Student: The target is a hemerythrin domain-containing protein from Helicobacter, and the binder is a small designed protein.

Target sequence: MLIKDYMTQEHRACDAEFAKIEECVNAGDFEKAKAAFDAFKAHTLKHFAQEEELLFVKFVEATGMSGGPVEVMTFEHNQMRGLLEQIQDSLEKGDEEAFFGLSDSMMILLQQHNMKEEQMLYNMIQMHLGASNNELVAQLSSM

Starting binder: MRKFTEEEIEEIAEELLEELRDPIEEFIEKYEETGDEDALDEFLDVFMEELEERLGDDYDEYGDFVFWELFGRHIDNPPALVKAFKRFLKRLR

The predicted pose of the binder on its target:
Amino acid sequence: MLIKDYMTQEHRACDAEFAKIEECVNAGDFEKAKAAFDAFKAHTLKHFAQEEELLFVKFVEATGMSGGPVEVMTFEHNQMRGLLEQIQDSLEKGDEEAFFGLSDSMMILLQQHNMKEEQMLYNMIQMHLGASNNELVAQLSSM
Amino acid sequence: MRKFTEEEIEEIAEELLEELRDPIEEFIEKYEETGDEDALDEFLDVFMEELEERLGDDYDEYGDFVFWELFGRHIDNPPALVKAFKRFLKRLR
């Protein structure tokens, strides 16, 4: 399995987890929505750590490029961290209207962010780190 | 090891934008008059041709770094790109 395929599969898993939250809110079951959100948040933050603490570090070591894509993606991760806190607050309050508004914002940000990674950055990472592919996939899966 | 530093990538990006002044102005004008997203696609075609020619054999390794330098925050956001290009054109005098 390639690094880029592994990370792309993680994006799809997070997408499915996000959809589960919305299903629970639509059903009026905010207890289940909060549990589903906790799973999504934990997985999303792990995914950010896989990038920020392993892949991006190795990429900068290999290329010498600390700006550009790594900087942009890390900035967007911080935006998403802030949005995760707002969504969590909406679920704790049972505020359905706030949840769906914030959910729409999160989906747009995730889609644009993931598209940049899947179409460009993961290909760059695969090109520059491919010699260590099997070691890195093993480390990613153990995080 | 690596052929270009970050500073050299930034310089290549700046030189390309300076060479593409007229295409940039055409993109801005067409997009502001029509709102047509095809204006961005037309500009990107010109940009990618110049980038490939400028980098030659280095395009496969470094083309995306140059693209990220110019468009990383503005990809799929033409209004933000127009604003950035207008600021750039003002700096050229």

Both the complexes and the binding outcomes discussed here are computed from models, not measured, so whether any design really binds is unknown. The first step is Glu6 to Asp, in the binder's helix 1. Is that variant predicted to improve on the parent?

Tutor: No, it is predicted to be a step backward, so the starting design remains the parent. There, Glu6 lies against target Met65, and its side chain hydrogen-bonds to the backbone of target Ser66 and Gly67. With Asp6, the model settles on no reliable placement. Asp keeps the charge but is shorter, so it may reach that loop less easily.

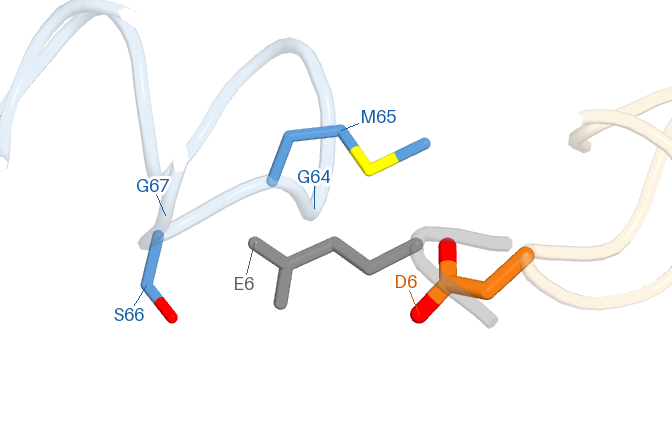
Glu6 to Asp near target Met65, Ser66 and Gly67, with the old side chain in gray, the new one in orange and target residues in blue. In every panel, a dashed line is a polar contact in that particular model; some don't hold up in repeat predictions, and the text doesn't count them.

Student: The next step pairs Phe4 to Arg, in a loop, with Trp68 to Tyr, in helix 3. How would binding shift if the binder took on both?

Tutor: It would likely weaken, and the parent stays. Phe4 only grazes target Met65, whereas Trp68 covers Pro69, Val72, Met73, Lys116, Met120 and Met124 of the target. The variant's pose is too uncertain to read new contacts from. Tyr is smaller than Trp and may cover less of that surface, but the pair can't be separated.

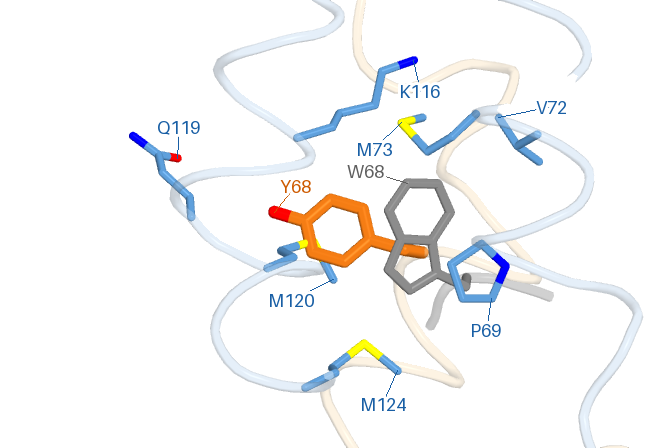
Trp68 to Tyr beside target Pro69, Val72, Met73, Met120 and Met124, with the variant laid onto the earlier pose.

Student: Now two more helix 3 substitutions together: Phe65 to Ala and Phe67 to Leu. Does the binder become less sticky toward the target?

Tutor: Yes, less sticky by prediction, and the parent is unchanged. In it, Phe65 sits among target Phe59, Thr63, Met65 and Met124, while Phe67 rests on Met120. The model gives no dependable pose for the double variant. Ala offers far less hydrophobic surface than Phe, a plausible cause, though this step can't say which substitution matters more.

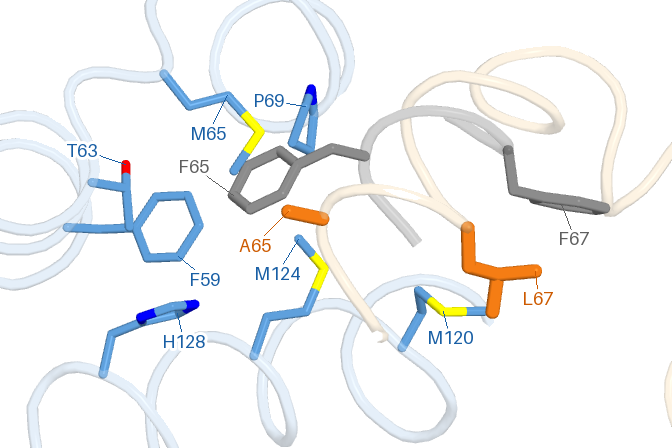
Phe65 to Ala and Phe67 to Leu, with target Phe59, Thr63, Met65, Met120 and Met124.

Student: What about Val82 to Gly, in helix 4? Is it predicted to beat the parent?

Tutor: Yes, an improvement is predicted, and this variant becomes the new parent. Val82 has no steady contact with the target; Gly82 comes marginally close to target Gln119 and Met120. The whole pose shifts: Asp64 now meets His128 and hydrogen-bonds to it, and Phe85 reaches Met120, while Phe67 loses Met120 and Trp68 loses Lys116. Perhaps the smaller residue lets helix 4 settle differently, but the contacts don't prove it.

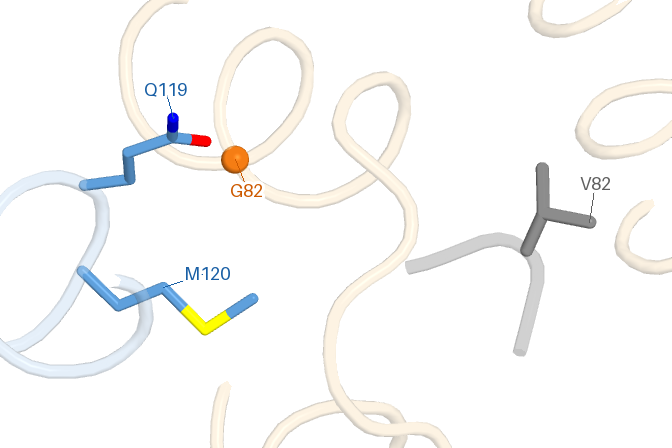
Val82 to Gly near target Gln119 and Met120, with the old binder laid onto the new pose.

Student: Position 82 again, then: Gly82 to Asn. How would binding shift?

Tutor: It would probably weaken, so Gly82 stays in the parent. Its light contact with target Gln119 and Met120 gives way to a pose the model can't place with confidence. Asn is bulkier and polar, which may suit this close spot poorly.

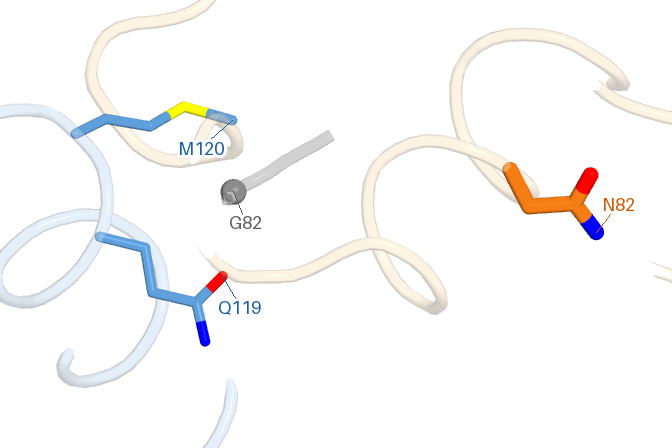
Gly82 to Asn near target Gln119 and Met120, with the variant laid onto the earlier pose.

Student: Nearby in helix 4, the step is Pro79 to Ala. Is the binder less sticky with it?

Tutor: No, about equally sticky by prediction, and the parent is kept. Pro79 has only a fleeting contact with target Gln119, and Ala79 has none that lasts. Elsewhere, Arg2 picks up Thr63 and hydrogen bonds to the backbone of target Ala62 and Thr63, while Trp68 loses Met124. A residue that contributes so little contact is probably easy to replace.

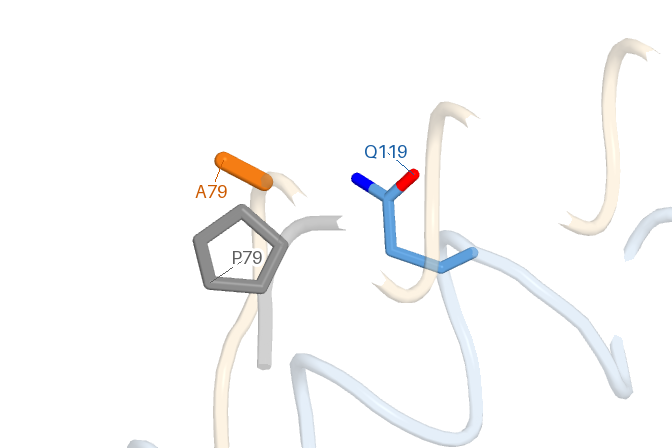
Pro79 to Ala, with target Gln119.

Student: Next is Lys86 to Arg, also in helix 4. Is an improvement on the parent predicted?

Tutor: Yes, a plain one, and Arg86 is carried forward. Lys86 sits near target Lys4, which has the same charge. Arg86 is still positive, but it hydrogen-bonds to target Gln119, which may be what helps. Around it, Phe67 regains Met120, Trp68 regains Lys116 and Phe85 gains Asn123. In exchange, Glu6 loses its contact with Ser66 and Asp64 no longer packs against His128.

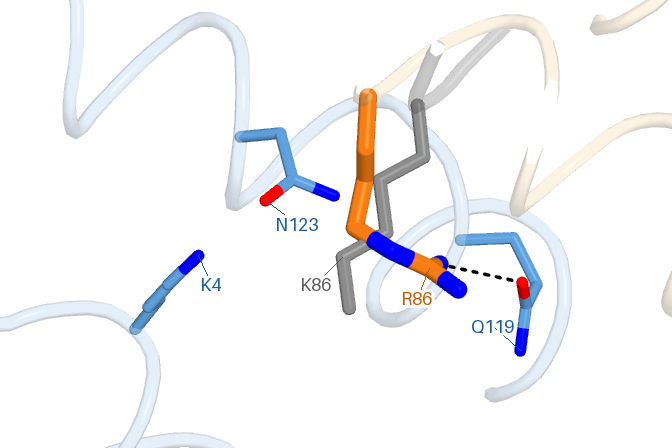
Lys86 to Arg, with target Lys4, Gln119 and Asn123.

Student: Then a pair: Gly72 to Gln in helix 3 and Leu89 to Tyr in helix 4. What happens to binding?

Tutor: It would likely weaken, and the parent holds. Leu89 lies on target Asn123 and Met127; Tyr89 covers those plus Met120 and Met124. Position 72 touches the target only marginally before and after. Phe71 gains Met120 and Ile75 gains Met115, but Phe67 and Phe85 both lose Met120, and Phe85 also loses Asn123. The larger Tyr may be displacing its neighbors, though Gln72 could share the blame.

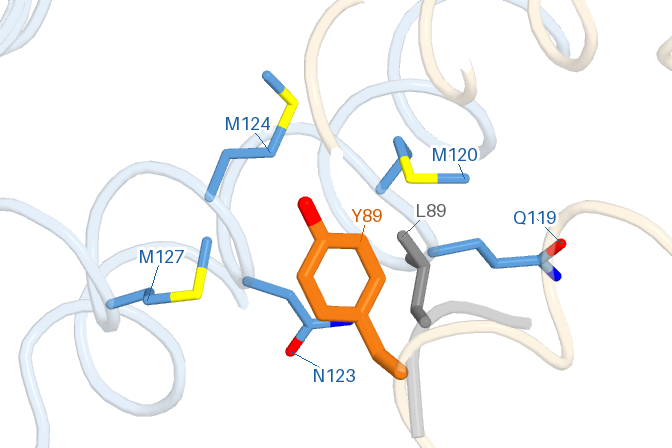
Leu89 to Tyr beside target Met120, Asn123, Met124 and Met127, with the old binder laid onto the new pose.

Student: Pro78 to Ile, in the loop before helix 4: does that make the binder less sticky?

Tutor: No, much stickier by prediction, and Ile78 joins the parent. Yet neither Pro78 nor Ile78 has a steady contact with the target. What changes is nearby Ile75, which now packs against target Lys116, Gln119 and Met120. The benefit may therefore be indirect, but these contacts alone don't account for so large a gain.

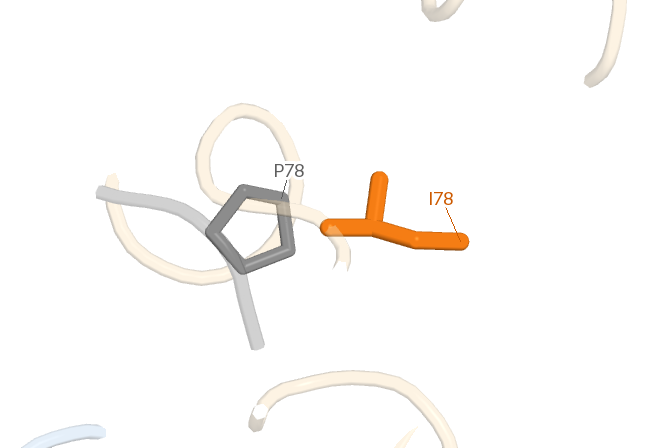
Pro78 to Ile, with no target residue close enough to be drawn.

Student: At the start of the chain, Arg2 to Thr. Is that predicted to improve on the parent?

Tutor: No, the two come out roughly equal, so Arg2 stays. Its side chain lies on target Gly64 and hydrogen-bonds to that residue's backbone; Thr2 is shorter and makes no steady contact. Losing these interactions at little predicted cost suggests they matter little.

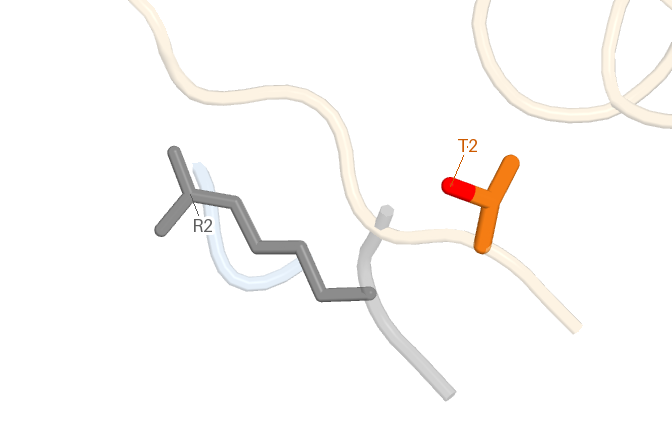
Arg2 to Thr, with the old binder laid onto the new pose and no target residue close enough to be drawn.

Student: Back to helix 1, with Glu6 to Ala. How would binding shift?

Tutor: It would probably not shift, and the parent keeps Glu6. Here Glu6 packs on target Met65 and hydrogen-bonds to Ser66 and to the backbone of Ser66 and Gly67. Ala6 cannot make side-chain hydrogen bonds and only brushes Met65, Gly67 and Gly68. Tyr62 gains Met65 and Ile75 gains Met115, while Trp68 loses Gly68. Those gains may offset the loss.

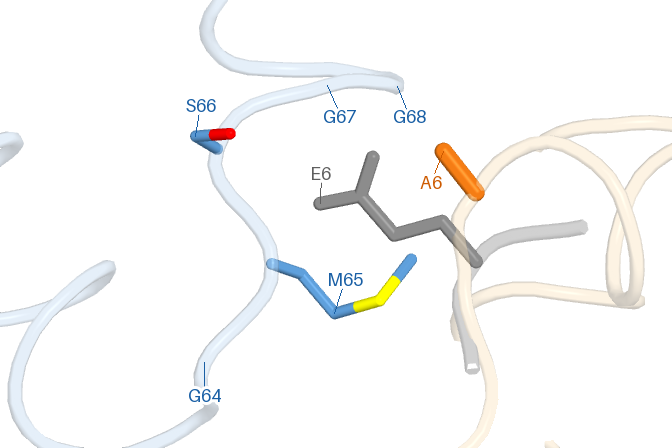
Glu6 to Ala near target Met65, Ser66, Gly67 and Gly68.

Student: Gly82 to Asn returns, now with Arg86 and Ile78 in the parent. Is this variant less sticky?

Tutor: Yes, less sticky by prediction, so Gly82 remains. This time the pose is readable: Asn82 packs against target Gln119, which Gly82 merely grazes, but Ile75 loses its own contact with Gln119. One contact seems to be bought at the expense of another, and Asn's added bulk may be the reason.

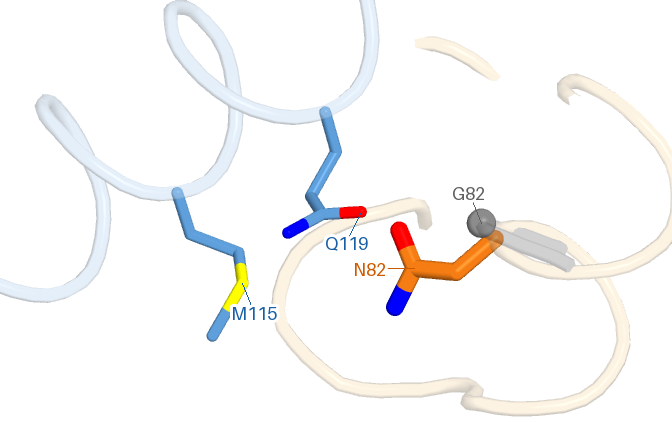
Gly82 to Asn in the updated parent, with target Met115 and Gln119.

Student: Phe65 to Ser, in helix 3, comes alone. Is it predicted to be better than the parent?

Tutor: No, it is a large step backward, and Phe65 stays. Phe65 packs against target Phe59, Thr63, Met65, Pro69, Met124 and His128; Ser65 keeps only Met65. Arg2 gains Thr63 and a hydrogen bond to its backbone, and Asp64 packs on His128, but Trp68 loses Lys116. A small, polar Ser probably can't fill this largely hydrophobic site.

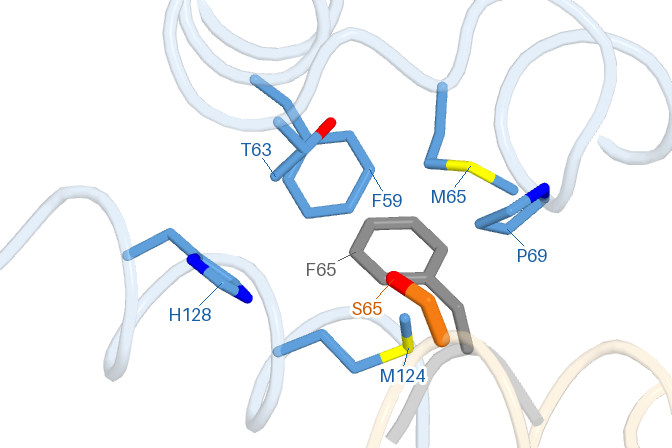
Phe65 to Ser, with target Phe59, Thr63, Met65, Pro69, Met124 and His128.

Student: Arg2 to Gln is next. What would that do to binding?

Tutor: It would probably not shift, and the parent is retained. Arg2's hydrogen bond to the backbone of target Gly64 disappears, leaving Gln2 with slight contact to Gly64 and Met65. As with Thr2, the prediction suggests that this position tolerates change.

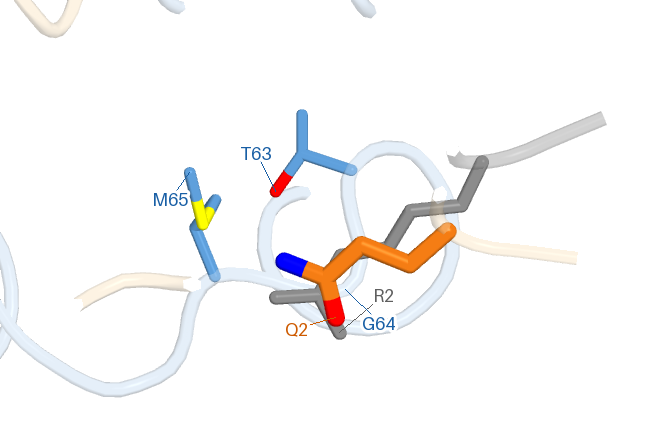
Arg2 to Gln near target Thr63, Gly64 and Met65.

Student: In helix 3, Asp60 to Glu. Does the binder become less sticky?

Tutor: No, equally sticky by prediction, so Asp60 stays. It has only a glancing contact with target Met127, and Glu60 has no lasting one. The charge is unchanged and little contact is at stake, which fits the flat result.

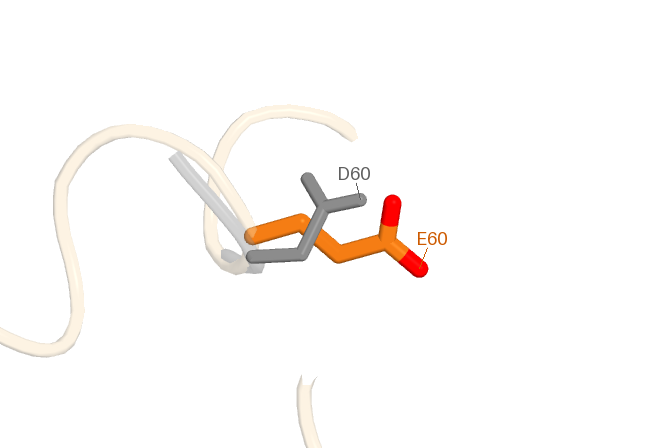
Asp60 to Glu, with no target residue close enough to be drawn.

Student: Now Glu6 to Asp returns, paired with Glu61 to Phe in helix 3. Is the pair predicted to improve on the parent?

Tutor: Yes, an improvement, and both substitutions enter the parent. Asp6 keeps Met65 and the hydrogen bonds to the backbone of target Ser66 and Gly67, losing only the separate one to Ser66. Glu61 just grazes target His128; Phe61 packs on Thr63 and His128, and its backbone hydrogen-bonds to His128. Tyr62 also gains Met65. Phe61's added hydrophobic contact may help, but the pair was not tested apart in this parent.

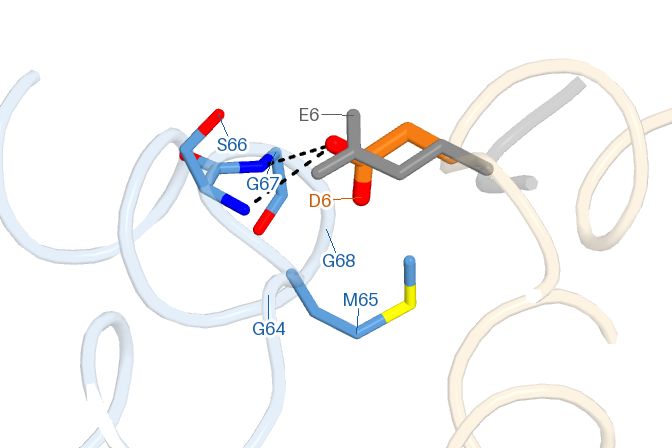
Glu6 to Asp in the updated parent, with target Met65, Ser66 and Gly67.

Student: Phe67 to Met, in helix 3: how would binding shift?

Tutor: It would likely weaken, and Phe67 is kept. Phe67 packs on target Met120, whereas Met67 scarcely reaches it. Both side chains are hydrophobic, so the loss may reflect the missing aromatic ring.

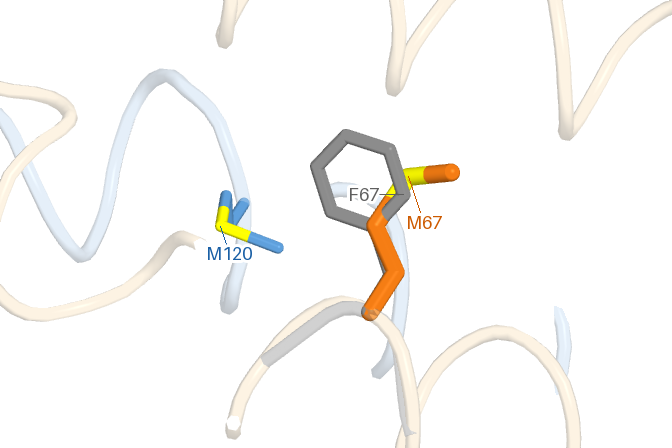
Phe67 to Met, with target Met120.

Student: And Leu70 to Ile in helix 3 together with Phe85 to Leu in helix 4. Is the binder less sticky?

Tutor: Yes, far less sticky by prediction, so the parent stands. Position 70 has no steady target contact either way. Phe85 packs on target Met120 and Met124, but the smaller Leu85 keeps only Met120. Phe65 also loses Pro69, and Ile75 loses Lys116. The reduced contact at 85 is a likely contributor, though Leu70 to Ile can't be cleared.

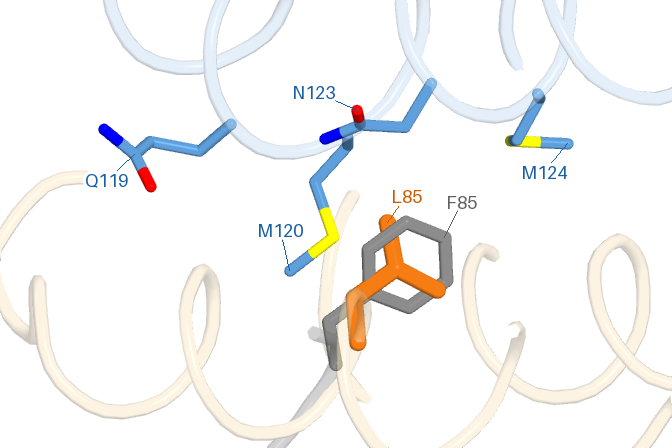
Phe85 to Leu beside target Met120, Asn123 and Met124.

Student: So which design is the overall best?

Tutor: The parent from the Glu6 to Asp and Glu61 to Phe step, which is predicted to bind far better than the starting design. It also carries Pro78 to Ile, Val82 to Gly and Lys86 to Arg.

Final binder: MRKFTDEEIEEIAEELLEELRDPIEEFIEKYEETGDEDALDEFLDVFMEELEERLGDDYDFYGDFVFWELFGRHIDNIPALGKAFRRFLKRLR

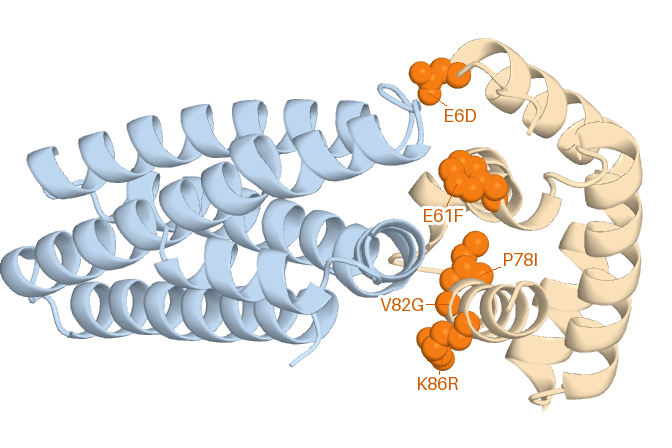
The whole final complex, with the target in pale blue, the binder in pale orange and the side chains that differ from the start as orange spheres.

Student: What does this target want from a binder?

Tutor: The predictions favor a broad hydrophobic face on helix 3, set against a target surface rich in Met. Position 65 wants a large aromatic: Phe65 to Ser alone is predicted to be very costly. Position 67 also favors Phe, since Met alone does worse. Trp68 makes the widest contacts and looks worth keeping, though its only replacement came alongside another substitution. The same doubt applies to Phe85 and Leu89 in helix 4, where hydrophobic side chains pack on the target's Met residues.

Around that core, Arg86 suits target Gln119, and Gly82 is favored over both Val and Asn. Ile78 is strongly favored without touching the target. Phe61 looks promising next to Thr63 and His128, but it was only tried with Asp6. Position 6 depends on context: Asp does worse in the starting design, Ala is neutral later, and Asp is accepted beside Phe61. Position 2 tolerates Thr or Gln.

What to avoid, then, is a small polar residue at 65, extra bulk at 82, and the assumption that more contacts mean better binding: Tyr89 and Asn82 both add contact in variants predicted to be worse.